# Editing a minibinder against a DUF5751 protein

The site on this DUF5751 domain-containing protein from Sulfolobaceae combines two kinds of chemistry. An exposed strand edge offers backbone hydrogen bonds, while the neighboring helix presents aromatic, aliphatic and charged side chains. The starting design, an 80-residue minibinder, meets them with its fourth strand and first helix.

Target: METDFRPIIVLFSAKNEETTELFRKVLREAKVLGGKKLIIHVIEDVNYWDFFSNSREAILDNLDLGIEIYTWKTTDTENMIKKIEEINNPKGIVTFCSDDYKYMMRKIIDNLPTSLKANIIKDYCK

Starting binder: EDFKELRLDVDGGELTFYYSPDDGDIVRVKFKKGDKTLTIVIENSNIDLDIIKDFLRIFGNIFFDEDDEEEIEELIEKID

A model of the two together, with the target as the first chain:
Amino acid sequence: METDFRPIIVLFSAKNEETTELFRKVLREAKVLGGKKLIIHVIEDVNYWDFFSNSREAILDNLDLGIEIYTWKTTDTENMIKKIEEINNPKGIVTFCSDDYKYMMRKIIDNLPTSLKANIIKDYCK
Amino acid sequence: EDFKELRLDVDGGELTFYYSPDDGDIVRVKFKKGDKTLTIVIENSNIDLDIIKDFLRIFGNIFFDEDDEEEIEELIEKID
């Protein structure tokens, strides 16, 4: 079977104590969807080190995926959207977040272009 | 416009590092060996290069053999 290289795009925002658990869910969802490439956009209120420190072992356990990770401040989401729009035909968009960040993530998701919103196949930030 | 672009090719693997403080504090690190690829892009106003060096050590040691540790440290020294 030919490998499907269309990326799964993830919008992700988690508080520090939940990052490991939620990130492992992201990786399990990518495998359930049959993805071989995962592009993760992390939106964070804290510095990028906290995300990478808390996600390190999950990343190392899943290097069989092609993993690409972007970090953005909440003030930079317009640039995040432009980066996502560079991908013409993703396999899908999935959203994950801590309960504390659902309002913020809802605002970001609601402001996505309609074509990107149509690509959301799983929304775990409701 | 101060930026650094550094590349390390060892034992069929590749590590690249790009840092541009003038382009919105963008750091890009790519690790590649065989089928394994990890790309990290950080767009933040408070890039801490010491933390980036720790990323290079941690993930470099996973992508490359322990015999390559000295070459990884030499590349890290060039970031400063």

All structures and binding effects described here are computed, not measured. Each round edits the running best, and residues belong to the binder unless identified as the target's.

## The pairing strand

Round 1 combines T37A and L38W. T37 pairs with the backbone of target I67, and L38 rests against target I59 and I67. With these edits, predicted affinity falls. No reliable complex emerges, possibly because tryptophan is too bulky for the leucine's space.

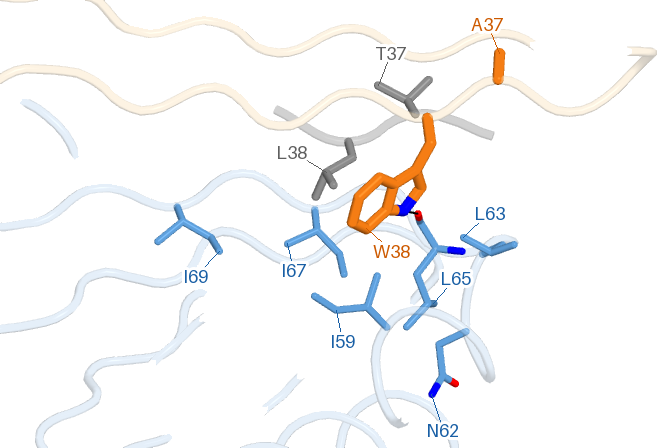
L38W and T37A beside target I59, L63 and I67, with old side chains gray, new ones orange and target residues blue. Only one of the repeated predictions is pictured each time, with dashes for its possible hydrogen bonds; a bond that most other predictions lack is treated as absent in the text.

Round 2 makes L38A and V41L, changing the same leucine and a valine that pairs with target I69 and T71 and touches target Y70. The pair seems to hurt modelled binding severely. The binder's placement becomes uncertain. Alanine may leave a hydrophobic gap, although V41L could also contribute.

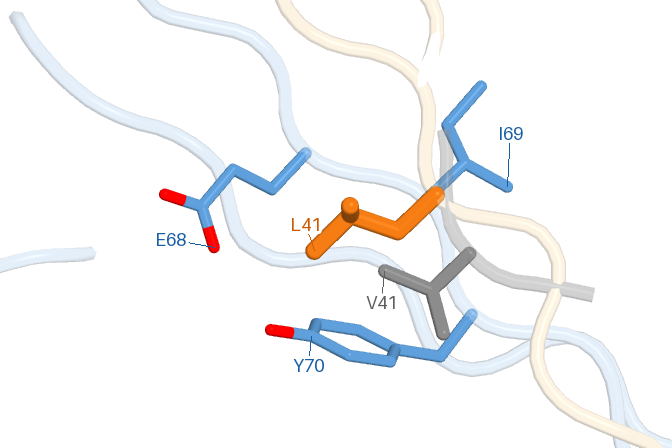
V41L with target E68, I69 and Y70.

## The first helix and its surroundings

Round 3 introduces I47L, at a loop residue grazing target Y48, and F63V, at a helix residue with no persistent target contact. The predicted verdict is an impaired binder. No dependable pose results, and the sparse original contacts do not explain why.

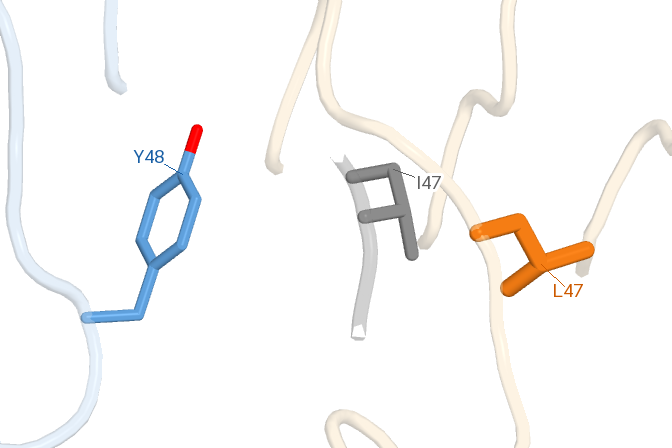
I47L beside target Y48.

Round 4 makes L56I and F59Y in the helix. L56 has no regular target partner, whereas F59 lies against target I59 and L60. The substitutions enhance predicted affinity, and both enter the running best. Y59 keeps those contacts, reaches target F52 and R56, and hydrogen-bonds to the target F52 backbone, while I51 leaves target Y48. The added hydroxyl plausibly anchors the ring, though an indirect effect of I56 remains possible.

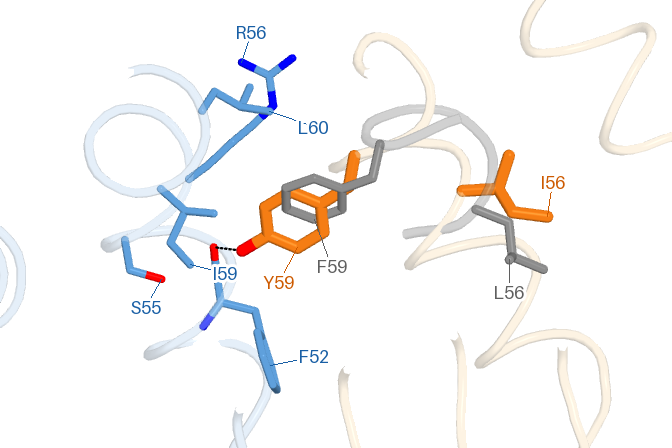
F59Y and L56I with target F52, R56, I59 and L60.

Round 5 pairs F55I with N61P. In the helix, F55 now touches target W49 and F52, and N61 brushes target R56 and L60. The computed consequence for complex formation is a loss. I55 retains only target F52, P61 makes no lasting contact, and I62 loses target L63. Reduced packing or helix distortion by proline could be responsible.

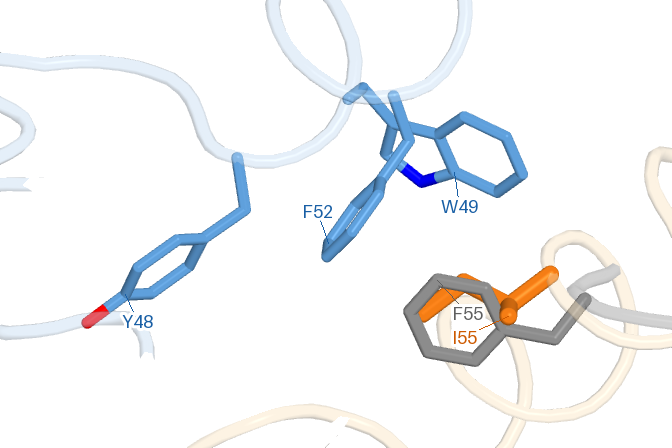
F55I with target Y48, W49 and F52.

## Where strand and helix meet the target

Round 6 makes L38K, at the contact with target I59 and I67, and E66A, at a second-helix position lacking stable target contact. With these edits, predicted affinity falls sharply. No convincing complex forms, probably because burying lysine's charge between isoleucines is costly.

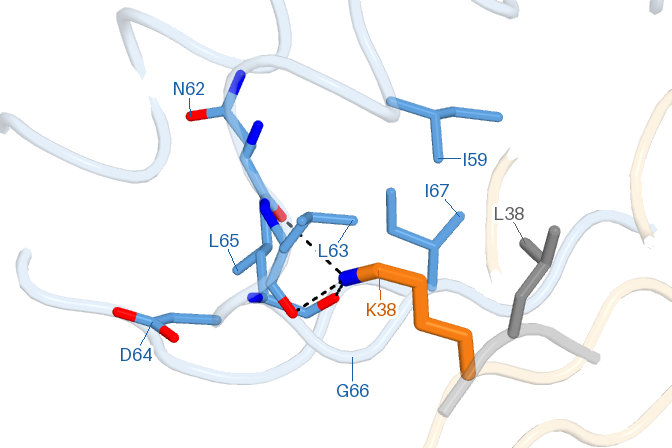
L38K with target I59, L63, L65 and I67.

Round 7 combines E43N, at the strand's end against target W72, with I58L, in the helix against target W49 and R56. The pair seems to help modelled binding and is carried forward. Both positions keep their partners. N43 adds a hydrogen bond to the target T71 backbone, L58 reaches target F52, and F55 gains target Y48. Firmer strand pairing and a better helix fit may each contribute.

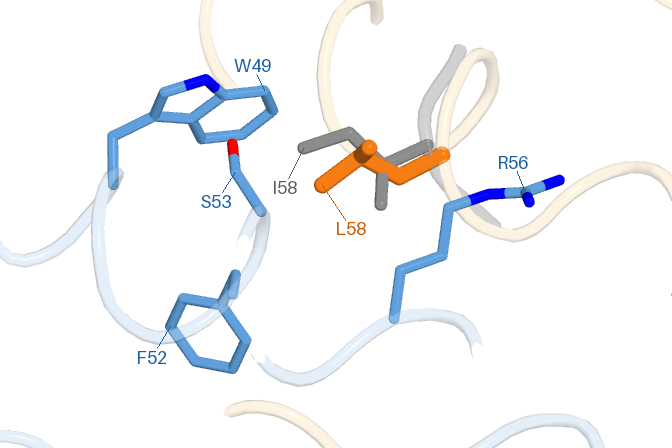
I58L with target W49, F52 and R56.

Round 8 makes D35K and I40L. Loop residue D35 skims target L63, and strand residue I40 contacts target F52. The variant is predicted to be a poorer binder. K35 still skims target L63 and L40 adds target I69, so the contacts leave the decline unexplained.

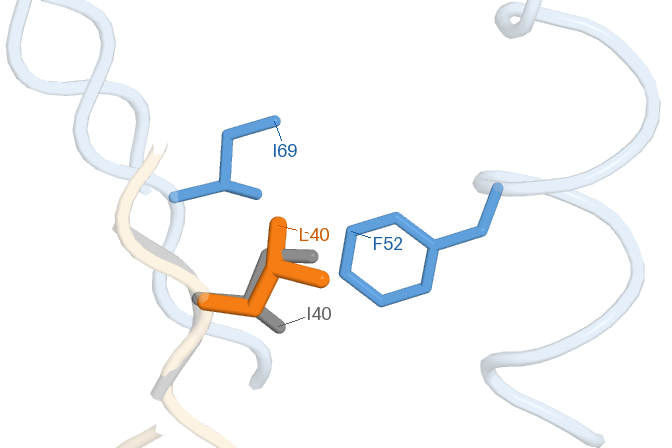
I40L with target F52 and I69.

Round 9 introduces V41I and L58Y. V41 sits on target Y70, and L58 meets target W49, F52 and R56. The substitutions reduce predicted affinity. I41 preserves its backbone pairing and adds target E68, but Y58 keeps only target R56. Despite gains elsewhere, the hydrogen bonds from T37 to target I67 and from Y59 to target F52 disappear, suggesting that the added bulk shifts the binder.

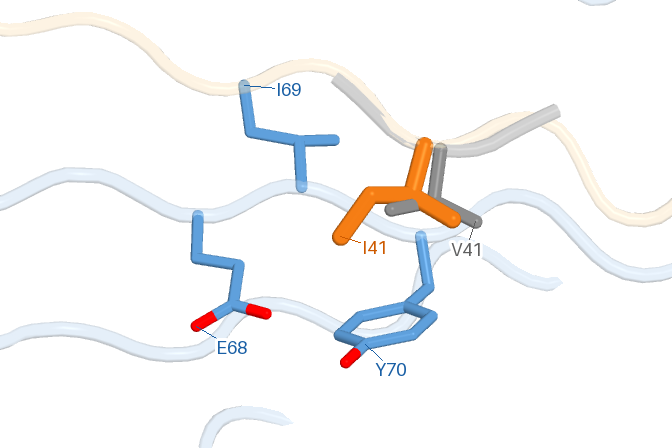
V41I with target E68, I69 and Y70.

Round 10 makes K36L, I40W and L58P. K36 touches target L63, I40 touches target F52, and L58 lies along the target helix. The computed result is a large loss of binding. No trustworthy pose remains. Tryptophan may crowd the interface and proline may disrupt the helix, but the edits cannot be separated.

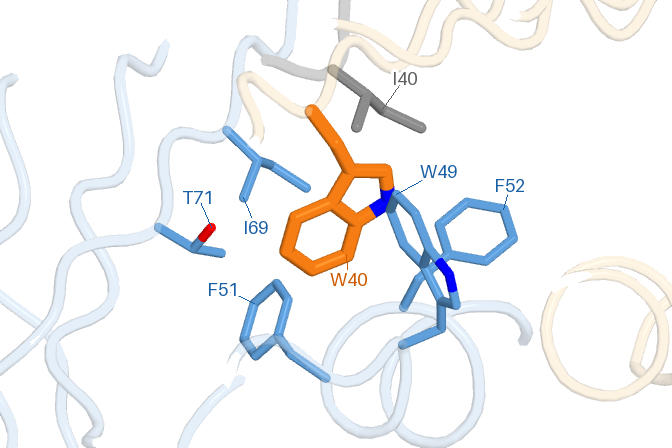
I40W with target W49, F52, I69 and T71.

## The helix face opposite the target's aromatic patch

Round 11 pairs F55L with Y59H. F55 covers target Y48, W49 and F52, while Y59 spans target F52, R56, I59 and L60. With these edits, predicted affinity stays about where it was, and the running best is unchanged. L55 loses target Y48, and H59 touches only target F52. New contacts from D48 and I52 to target Y48, and from I51 to target W49, may compensate.

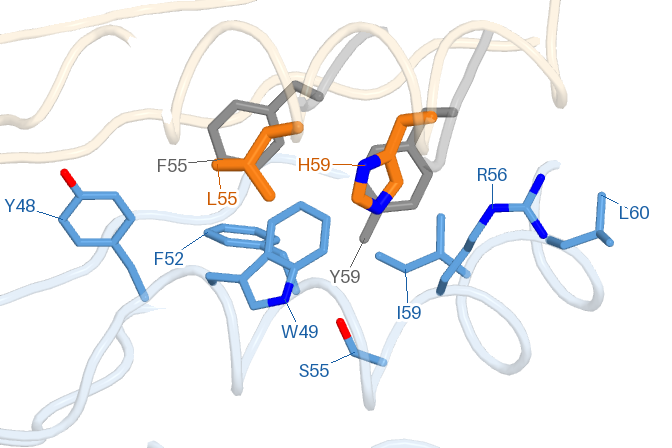
Y59H and F55L with target Y48, W49, F52, R56, I59 and L60.

Round 12 combines D35K, I40L and F55Q. D35 lies near target L63, I40 meets target F52, and F55 covers the aromatic patch. The combination seems to help modelled binding and becomes the running best. K35 has no settled contact, L40 adds target I69, and Q55 keeps only target F52. K36 leaves target L63, and D54 and L58 leave target W49, but N44 now meets target Y48 and K73, and S45 hydrogen-bonds to that lysine.

Only F55Q distinguishes this variant from round 8, so it accounts for the predicted gain in this background. The slimmer, flexible glutamine may let the loop after the strand settle closer to the target.

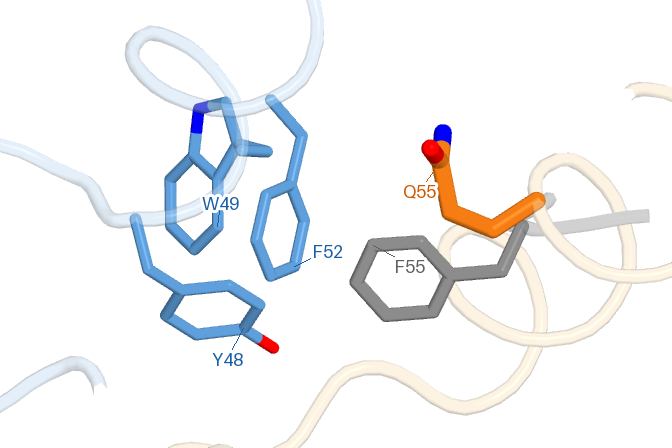
F55Q with target Y48, W49 and F52.

Round 13 makes K33R, on the third strand with no regular target partner, and I51R, at the helix contact with target W49. The predicted verdict is a greatly impaired binder. R51 still touches that tryptophan and some new packing appears, but Q55 leaves target F52. The hydrogen bonds from T37 to target I67 and from D48 to target Y48 also break. A long, charged side chain at position 51 may displace the binder.

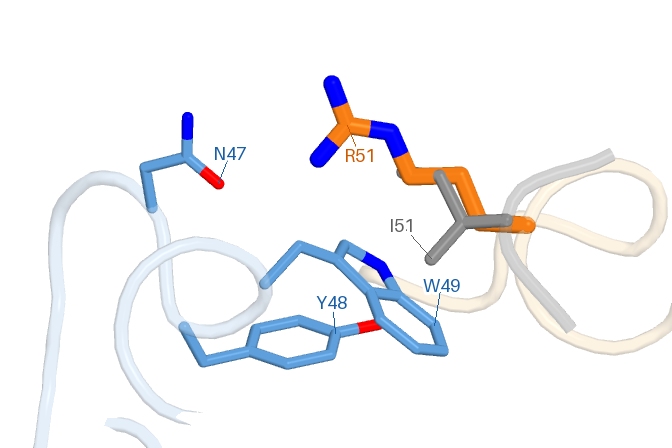
I51R with target N47, Y48 and W49.

Round 14 introduces L58P and I62L, at helix positions touching target R56 and L60, respectively. The substitutions strongly reduce predicted affinity. Both contacts survive and others appear, although D48 loses its bond to target Y48. Proline lacks the amide hydrogen that a helix needs, so backbone strain is a likelier explanation than lost packing.

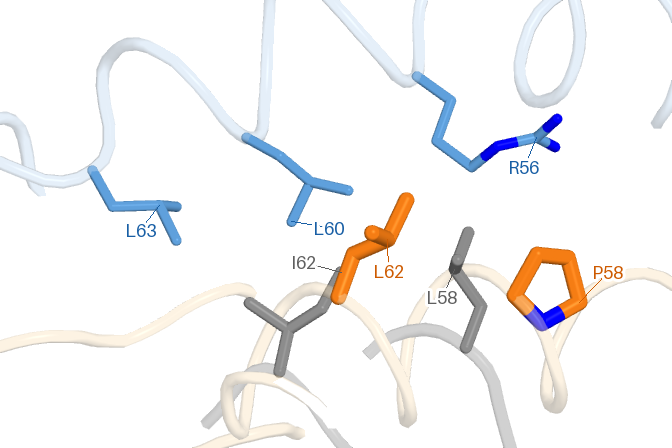
I62L and L58P with target R56, L60 and L63.

Round 15 makes T16L on the second strand and I52V in the helix, where neither original residue consistently touches the target. The computed consequence for binding is a loss. The new residues also stay off the target, but Q55 loses target F52 and R28 approaches the like-charged target K83. The effect is probably indirect, perhaps through the binder's internal packing.

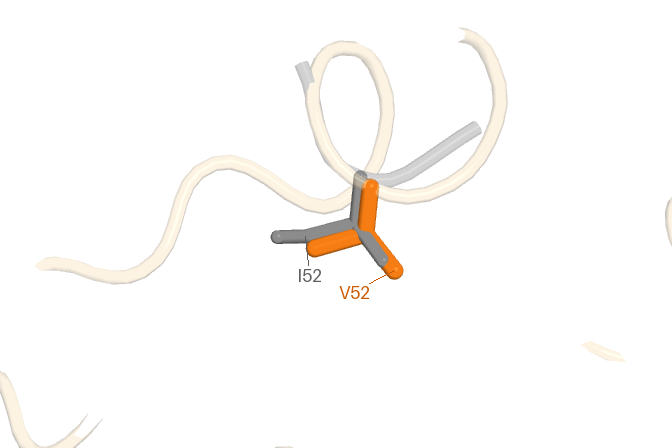
I52V, with no target residue near enough to be drawn.

Round 16 pairs D2K, in a loop without sustained target contact, with I51R, again opposite target W49. With these edits, predicted affinity falls steeply. R51 keeps that contact, but the T37 and D48 hydrogen bonds vanish as in round 13. The recurrence with a different companion edit points to I51R, although it is never tested alone.

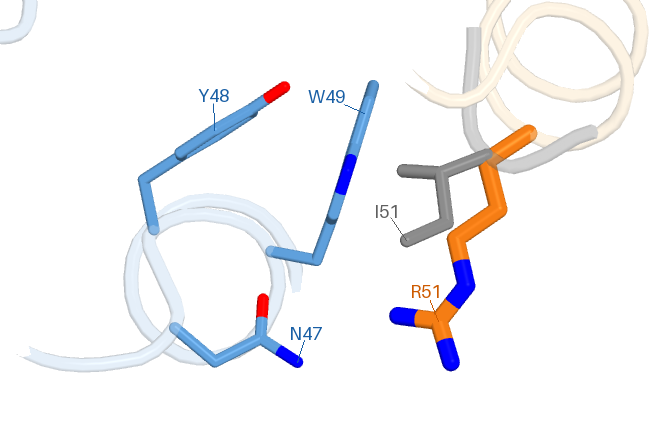
I51R beside target N47, Y48 and W49.

## The assembled interface

The overall best design comes from round 12 and carries D35K, I40L, E43N, F55Q, L56I, I58L and F59Y. It is predicted to bind far better than the start, with a confidently modelled interface.

Final binder: EDFKELRLDVDGGELTFYYSPDDGDIVRVKFKKGKKTLTLVINNSNIDLDIIKDQIRLYGNIFFDEDDEEEIEELIEKID

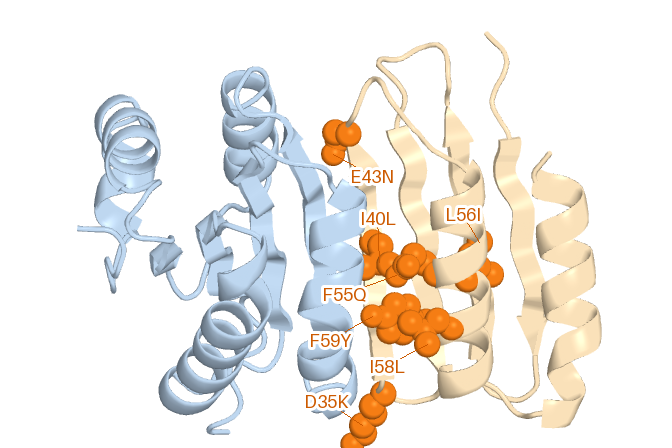
The final complex, with the target pale blue, the binder pale orange and side chains that differ from the start as orange spheres.

The predictions favor a strand whose residues 37, 39, 41 and 43 pair with the backbone of target I67, I69 and T71. Its preferred side chains are moderate in size: L38 against target I59 and I67, V41 against target Y70, and N43 against target W72. Position 40 takes an aliphatic residue against target F52, with leucine favored only in the combination containing Q55. In the following loop, polar N44, S45, N46 and D48 engage target Y48 or K73.

Along the helix, the predictions favor I51 against target W49, Q55 against target F52, and L58 against target R56. Y59, I62 and F63 cover the hydrophobic patch of target I59, L60 and L63. The final model retains this tyrosine packing but not the hydrogen bond seen in round 4.

The predictions disfavor very small, bulky or charged residues at 38, tryptophan at 40, larger side chains at 41, arginine at 51, tyrosine at 58 and proline within the helix. Because these edits all come in combinations, each warning remains an inference.